Mutating a minibinder against a DUF952 protein

The starting design is an 88-residue helical minibinder that rests its second and fourth helices against a DUF952 domain-containing protein from an Actinomycetes bacterium. All structures and binding effects here are computed, and none has been tested by experiment.

Target: MSNARPVDDAPHDDAPRDRATMFHMAEREEWEAAATDHAYAPGAYAAESFVHCSYREQLAGVYQRYYAGRDDLVVLEIDRKVLESLVGAALVIDEASTATGERFPHVYAPLPHAAVRVVRDLDWFR

Starting design: MSVAELIEEFERAIERGDFKEAFKIIIKLARKLASSDPSDEELREAIKAFKRIRKKAQKYAGSDHADIIQKIIKIIRRIIQSLKRRLK

Backbone model:
């Protein structure tokens, strides 16, 4: 099998990259159940200790790889500066996926509602 | 609980090999440090302590706990970097 270095090919070289805005695909019911809390933790957070996030150009790939066919999600648009001010910049870390080598922002804290700027439905990016 | 007390608890958790507890504590530390206004003396003492604790944690990097230890070390380095920027 190949020793591919796939990260170099995923995000794209010629496309503008906005690193100030991050996104998280949340199960609608989990997000809504946290409405009275000041922070939201997806179910996987308990096991993984971080929240999976992505940049705008990664959303389509994440949806197809992990969520294809689902309609029970919302997309949380996150202001990175606000997030870092609330949880500490040390806890927002770009890391390579072990599956593909592609780099994603990981948040090692529950997401404060105050860092979520817009809650978007899937039609927004599909 | 104060930043100093949390750092002591973090160090004790590392020393006894309770890395899940150590990870919970360092998350609390990162959040509390972000919302606090420590003096330069407090920043220097915290940096010194985190450097000491990082060295202790590095002893486990080649063990069965390597994944959680690498995460802990990464967060320690980011905290130290953040605290150094706040000096001056």
């Amino acid at each position: 099998m190949s020793n591919a270095r796939p990260v170099d090919d995923a995000p794209h070289d010629d496309a503008p990259r906005d690193r100030a805005t991050m996104f998280h695909m949340a199960e609608r019911e989990e997000w809504e159940a946290a409405a009275t809390d000041h922070a939201y933790a997806p179910g996987a957070y308990a096991a993984e200790s971080f929240v999976h996030c992505s940049y705008r150009e990664q959303l389509a790939g994440v949806y197809q790889r992990y969520y294809a066919g689902r309609d029970d999600l919302v997309v949380l648009e996150i202001d990175r500066k606000v997030l870092e001010s609330l949880v500490g910049a040390a806890l927002v870390i770009d890391e390579a996926s072990t599956a593909t080598g592609e780099r994603f922002p990981h948040v090692y804290a529950p997401l404060p509602h105050a860092a979520v700027r817009v809650v978007r439905d899937l039609d927004w990016f599909r | 609980m104060s930043v100093a007390e949390l750092i002591e608890e973090f160090e004790r958790a590392i020393e006894r090999g309770d890395f899940k507890e150590a990870f919970k504590i360092i998350i609390k530390l990162a959040r509390k440090l972000a919302s606090s206004d420590p003096s330069d003396e407090e920043l220097r003492e915290a940096i010194k302590a985190f450097k000491r604790i990082r060295k202790k944690a590095q002893k486990y990097a080649g063990s069965d706990h390597a994944d959680i230890i690498q995460k802990i070390i990464k967060i320690i380095r980011r905290i130290i970097q953040s605290l150094k920027r706040r000096l001056k």

From binder helix 2, F23 lies against target S49 and Y108, A30 against target L91, and R31 against target V87. From helix 4, K71 hydrogen-bonds to the backbone of target E48, while K74 rests on target I93 and forms a salt bridge with target E95. Binder I75 meets target L91 and Y108. Binder R78 leans on target A90 and hydrogen-bonds to the target backbone at A89 and V92.

Each design is made from, and compared with, the best one so far, called the parent.

Q: Design 1 changes F to I at position 23, R to K at position 31 and K to Y at position 74. Does the set help, hurt or make no difference?

A: It hurts predicted binding badly. In the parent, these residues engage target S49, Y108, V87, I93 and E95, but the mutant cannot be placed reliably. Tyrosine cannot keep the salt bridge to target E95, though no single mutation can be blamed.

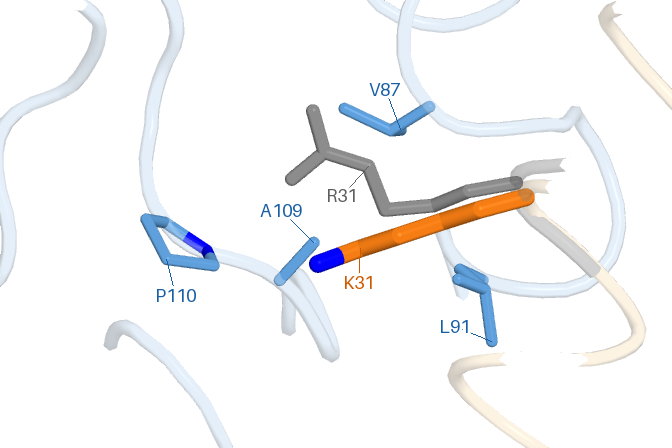
R to K at position 31, with the old side chain gray, the new one orange, and target V87, L91, A109 and P110 blue. Dashes in these pictures mark polar contacts in a single prediction; the discussion ignores those that don't recur across predictions.

Q: Compared with the parent, does design 2, A to R at position 46, have improved binding?

A: Yes, predicted binding improves. This position is on binder helix 3, and neither side chain keeps in touch with the target, so the contacts do not explain the gain. This design becomes the parent.

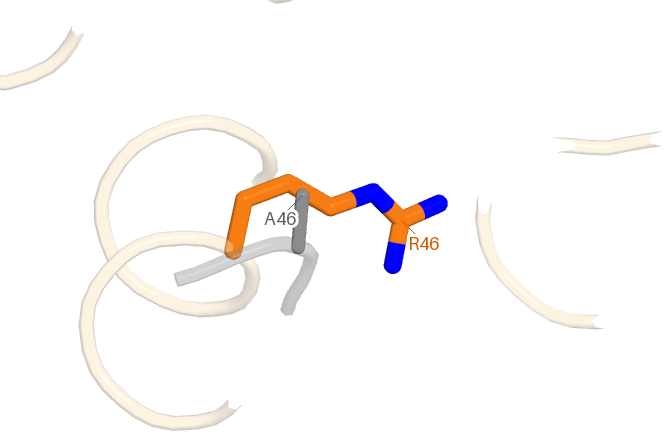
A to R at position 46, with no target residue near enough to draw.

Q: Before design 3 goes on the order sheet, does I to A at position 75 hurt binding?

A: Yes, predicted binding suffers. In this parent's model, the helix 4 isoleucine grazes target A90, L91 and I93, whereas alanine only brushes A90. The binder shifts, and its K74 and R78 come off target I93. Binder F23 now meets I93 instead, K71 meets target E95, and R31 hydrogen-bonds to the backbone of target Y108. The bulk of isoleucine may help set how the binder sits.

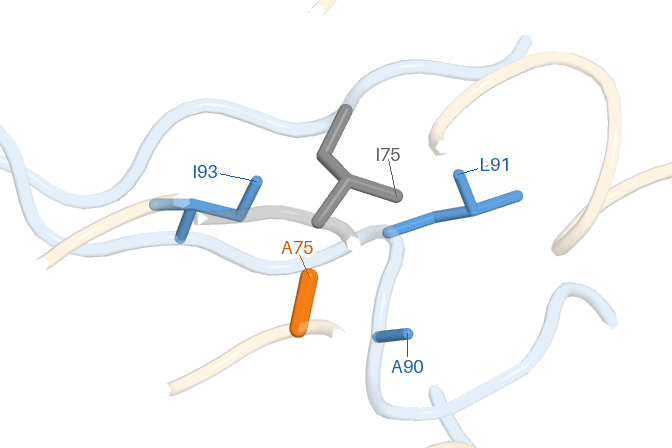
I to A at position 75, beside target A90, L91 and I93.

Q: Would design 4, with I to A at position 27, A to K at position 34 and K to P at position 71, count as affinity-maturing?

A: No, it sharply erodes predicted affinity. On helix 2 of the parent, I27 sits against target L91 and Y108, and A34 skims target V87 and G88. Binder K71 lightly touches target F50 and Y108. The mutant yields no trustworthy bound arrangement. Lost hydrophobic packing and a helix-disrupting proline are both plausible causes.

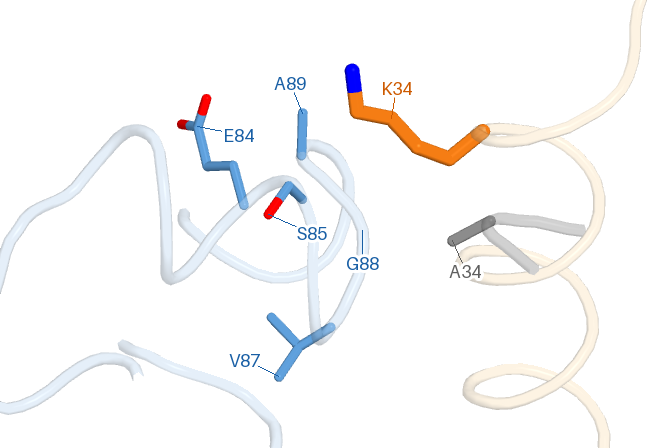
A to K at position 34, near target E84, V87 and G88.

Q: How would you characterise the effect of design 5, R to L at position 31?

A: Favourable: modelled binding improves. The parent's arginine rests on target L91, while leucine covers both target V87 and L91. A nonpolar side chain probably suits this greasy patch better than a charged one. The new parent carries L31 and R46.

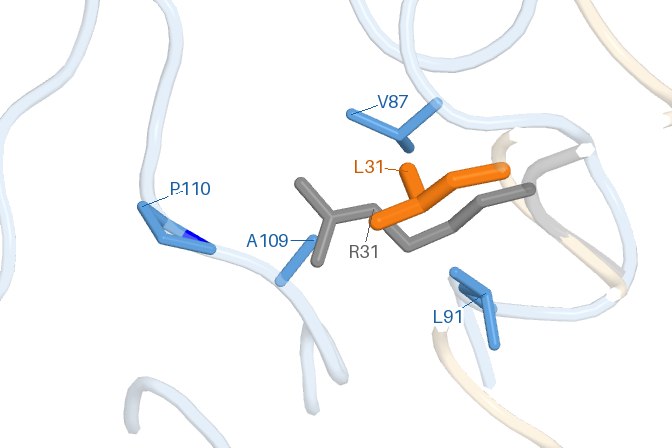
R to L at position 31, with target V87, L91, A109 and P110.

Q: Rate design 6, R to K at position 78: helps, hurts or neutral?

A: It hurts predicted binding. Lysine still lies against target A90 and I93, but loses arginine's hydrogen bonds to the target backbone at A89, A90 and V92. The charge is unchanged, so the likely difference is arginine's broad guanidinium group, which can reach several carbonyl oxygens at once.

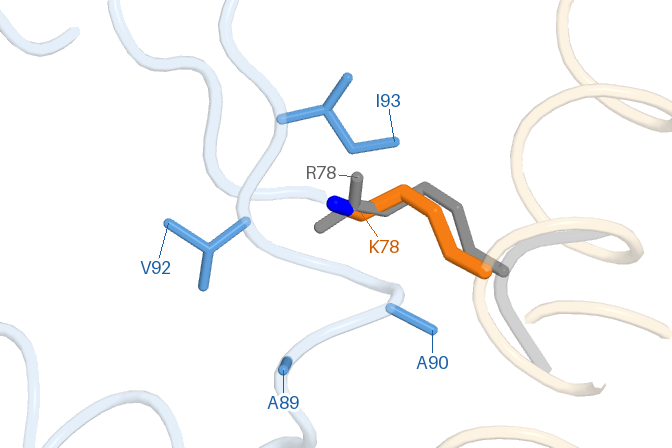
R to K at position 78, with target A89, A90, V92 and I93.

Q: Design 7 changes F to L at position 23, I to G at position 27 and R to K at position 85. Does it improve on the parent?

A: No, predicted binding declines steeply. Binder L23 keeps the contact with target S49 but not Y108. Where I27 presses on target L91 and Y108, glycine merely skims target Y45, Y108, A109 and P110. On helix 4, position 85 loses its faint touch on target A89.

The binder also moves: L31 leaves target L91, K74 leaves target I93, A30 meets target V87, and K24 rests on target A46 and hydrogen-bonds to its backbone. Glycine, with no side chain and little taste for helices, is a reasonable suspect, but is not tested alone.

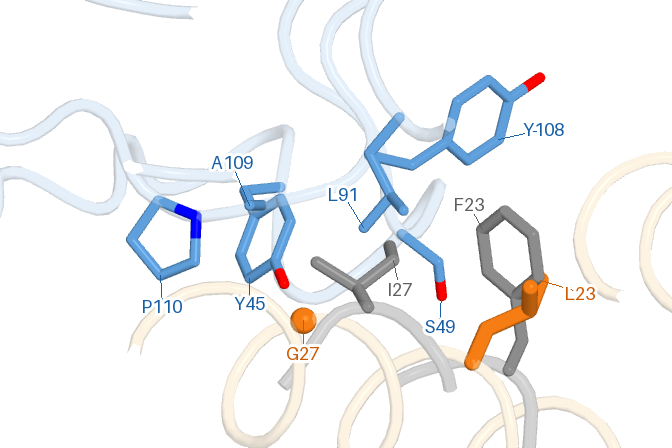
I to G at position 27 and F to L at position 23, with the old binder overlaid on the new pose near target S49, L91 and Y108.

Q: Before ordering design 8, F to K at position 23, should we expect it to hurt binding?

A: Yes, binding is predicted to suffer. Phenylalanine lies against target S49 and Y108, whereas lysine only grazes target E48 and S49. A positive charge near that glutamate apparently does not repay the lost nonpolar packing.

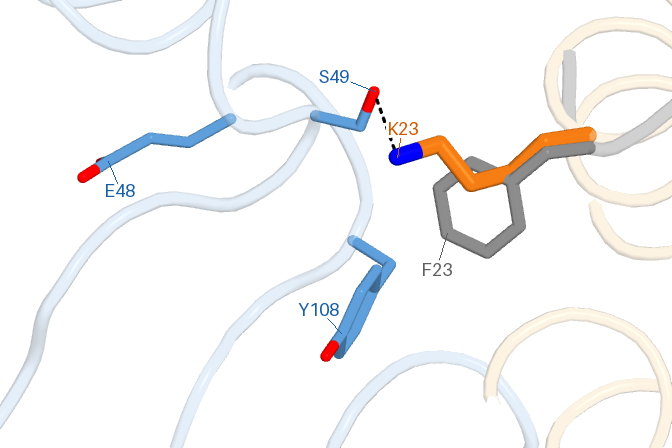
F to K at position 23, with target E48, S49 and Y108.

Q: Is design 9, F to D at position 23, an affinity-maturing change?

A: No, computed affinity falls a long way. The parent's contacts with target S49 and Y108 give way to a model with no dependable placement. Aspartate is short and costly to shield from water, which probably makes it a poor neighbour for the tyrosine ring.

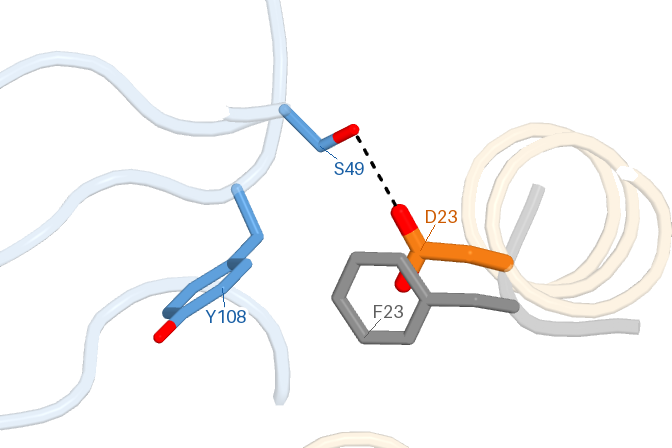
F to D at position 23, with target S49 and Y108.

Q: Design 10 combines K to R at position 74, R to K at position 78 and I to L at position 79, all on helix 4. What is its effect?

A: Strongly unfavourable: predicted binding suffers. Binder R74 preserves the contact with target I93 and the salt bridge to target E95, and L79 meets target A90 more fully than isoleucine does. Binder K78 still rests on target A90 and bonds to the backbone of target V92, but loses target I93 and the backbone bonds to A89 and A90. That echoes design 6, although it may not account for the whole drop.

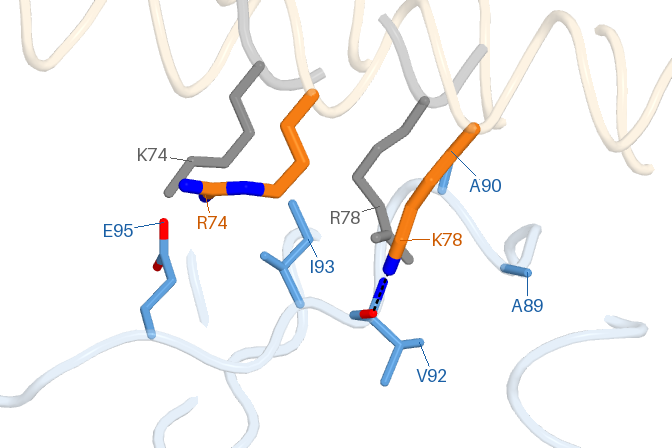
R to K at position 78 and K to R at position 74, with target A89, A90, V92, I93 and E95.

Q: Rate design 11, with L to A at position 31, K to R at position 71 and R to K at position 78: helps, hurts or neutral?

A: It hurts greatly in the prediction. Binder R71 settles against target F50 and Y108, which lysine only brushes. However, A31 loses target L91 and scarcely reaches target V87, and K78 keeps its packing without the backbone hydrogen bonds. Those losses seem to outweigh any gain.

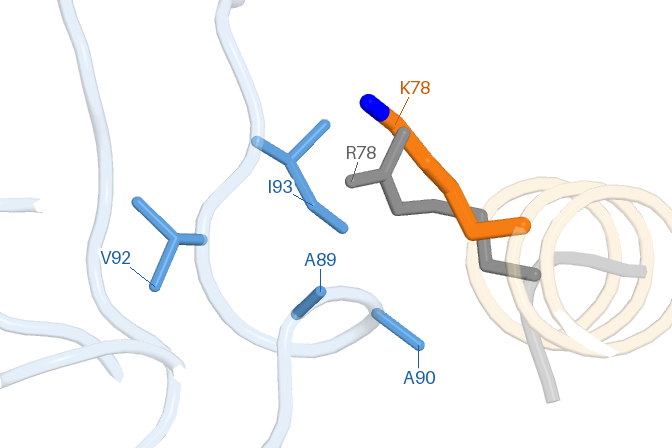
R to K at position 78, near target A89, A90, V92 and I93.

Q: Set beside the parent, does design 12, F to N at position 23, bind better?

A: No, predicted binding is far weaker. With the ring that meets target S49 and Y108 gone, no convincing complex emerges. Asparagine is uncharged, so the trouble shared with lysine and aspartate is probably polarity and lost packing, beyond any effect of charge.

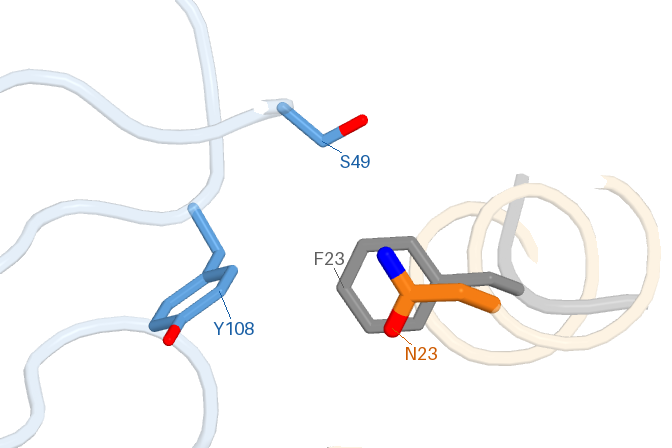
F to N at position 23, with target S49 and Y108.

Q: Design 13 changes F to L at position 23, K to R at position 71 and S to E at position 82. Before it is ordered, does this set hurt binding?

A: No, it is predicted to help a great deal. In place of lysine's light touch on target F50 and Y108, R71 lies against F50, hydrogen-bonds to Y108 and forms a salt bridge with target E95. Binder L23 keeps target S49 but gives up Y108. On helix 4, E82 just reaches target A89, where serine makes no lasting contact.

The arginine's network is the most visible gain, but no mutation is isolated, and both R71 and L23 also occur in designs that fare badly. All three mutations pass into the new parent.

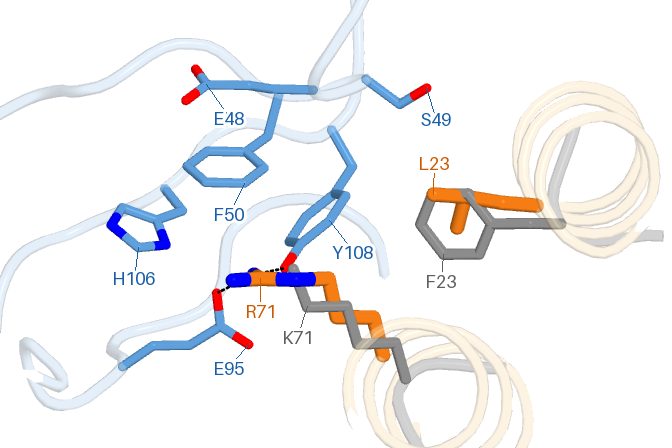
K to R at position 71 and F to L at position 23, with target S49, F50, E95 and Y108.

Q: Would design 14, L to K at position 31, mature affinity?

A: No, it severely erodes predicted affinity. Leucine's snug fit on target V87 and L91 dwindles to a graze, and binder R78 loses its hydrogen bond to the backbone of target A90. As in design 5, this patch appears to prefer leucine to a charged side chain.

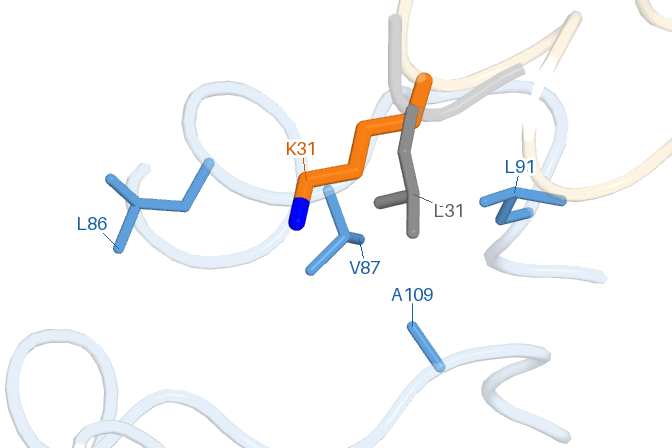
L to K at position 31, with target L86, V87, L91 and A109.

Q: How would you characterise design 15, with L to I at position 31, R to F at position 78 and I to A at position 79?

A: Very unfavourable: modelled binding suffers, and the binder's placement becomes uncertain. Phenylalanine cannot supply arginine's hydrogen bonds to the target backbone. Isoleucine may fit target V87 and L91 differently from leucine, and alanine shortens a side chain that brushes target A90. Their shares in the loss cannot be separated.

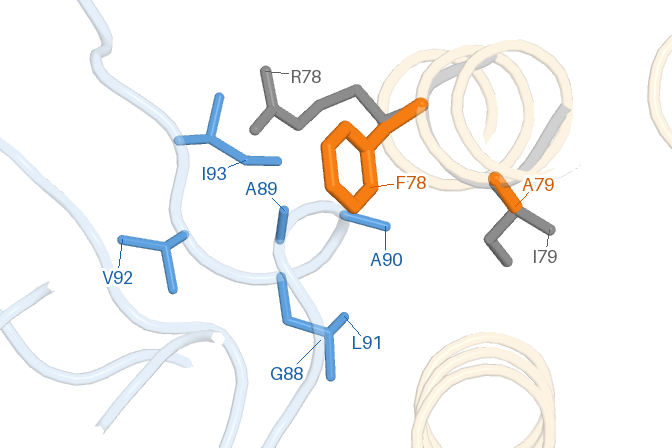
R to F at position 78 and I to A at position 79, overlaid on the parent's pose near target A89, A90, V92 and I93.

Q: Rate design 16, I to L at position 76: helps, hurts or neutral?

A: Neutral: predicted binding is about the same. Neither residue at this helix 4 position holds a contact with the target, and the two are alike in size and chemistry. The parent is kept.

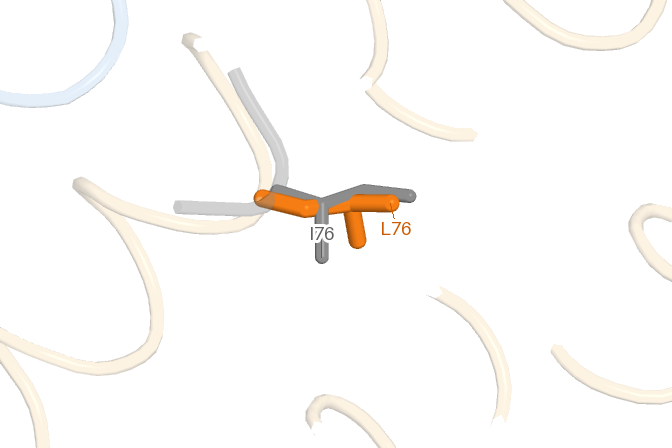
I to L at position 76, with no target residue close enough to show.

The best design overall is design 13, predicted to bind far better than the start, with a confidently modelled interface. It carries F to L at position 23, R to L at position 31, A to R at position 46, K to R at position 71 and S to E at position 82.

Final design: MSVAELIEEFERAIERGDFKEALKIIIKLALKLASSDPSDEELRERIKAFKRIRKKAQKYAGSDHADIIQRIIKIIRRIIQELKRRLK

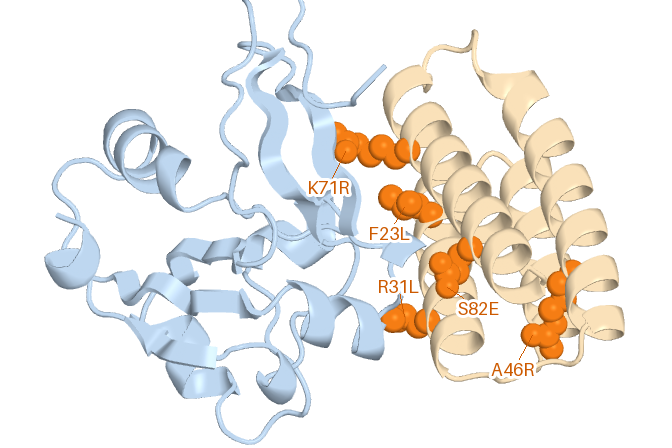
The final complex, with the target pale blue, the binder pale orange and side chains that differ from the start as orange spheres.

The predictions favour a binder that covers target V87, L91 and Y108 with nonpolar side chains: I27, A30 and L31 from helix 2, and I75 from helix 4. Binder position 23, beside target S49, also appears to need a hydrophobic residue, either phenylalanine or, in the final combination, leucine. Nearby, binder K20 rests on target A47.

Along helix 4, they favour long, positively charged side chains: arginine at 78 to hydrogen-bond to the target backbone at A89, A90 and V92, and R71 and K74 to pair with target E95 while lying against target F50 and I93, respectively. Binder R46 is favoured too, for no evident structural reason.

The predictions argue against polar or charged residues at binder position 23, a positive charge at 31, alanine at 75 and lysine at 78. With less certainty, because these mutations come only in combinations, they also discourage shrinking binder I27, or placing proline at 71, tyrosine at 74 or phenylalanine at 78.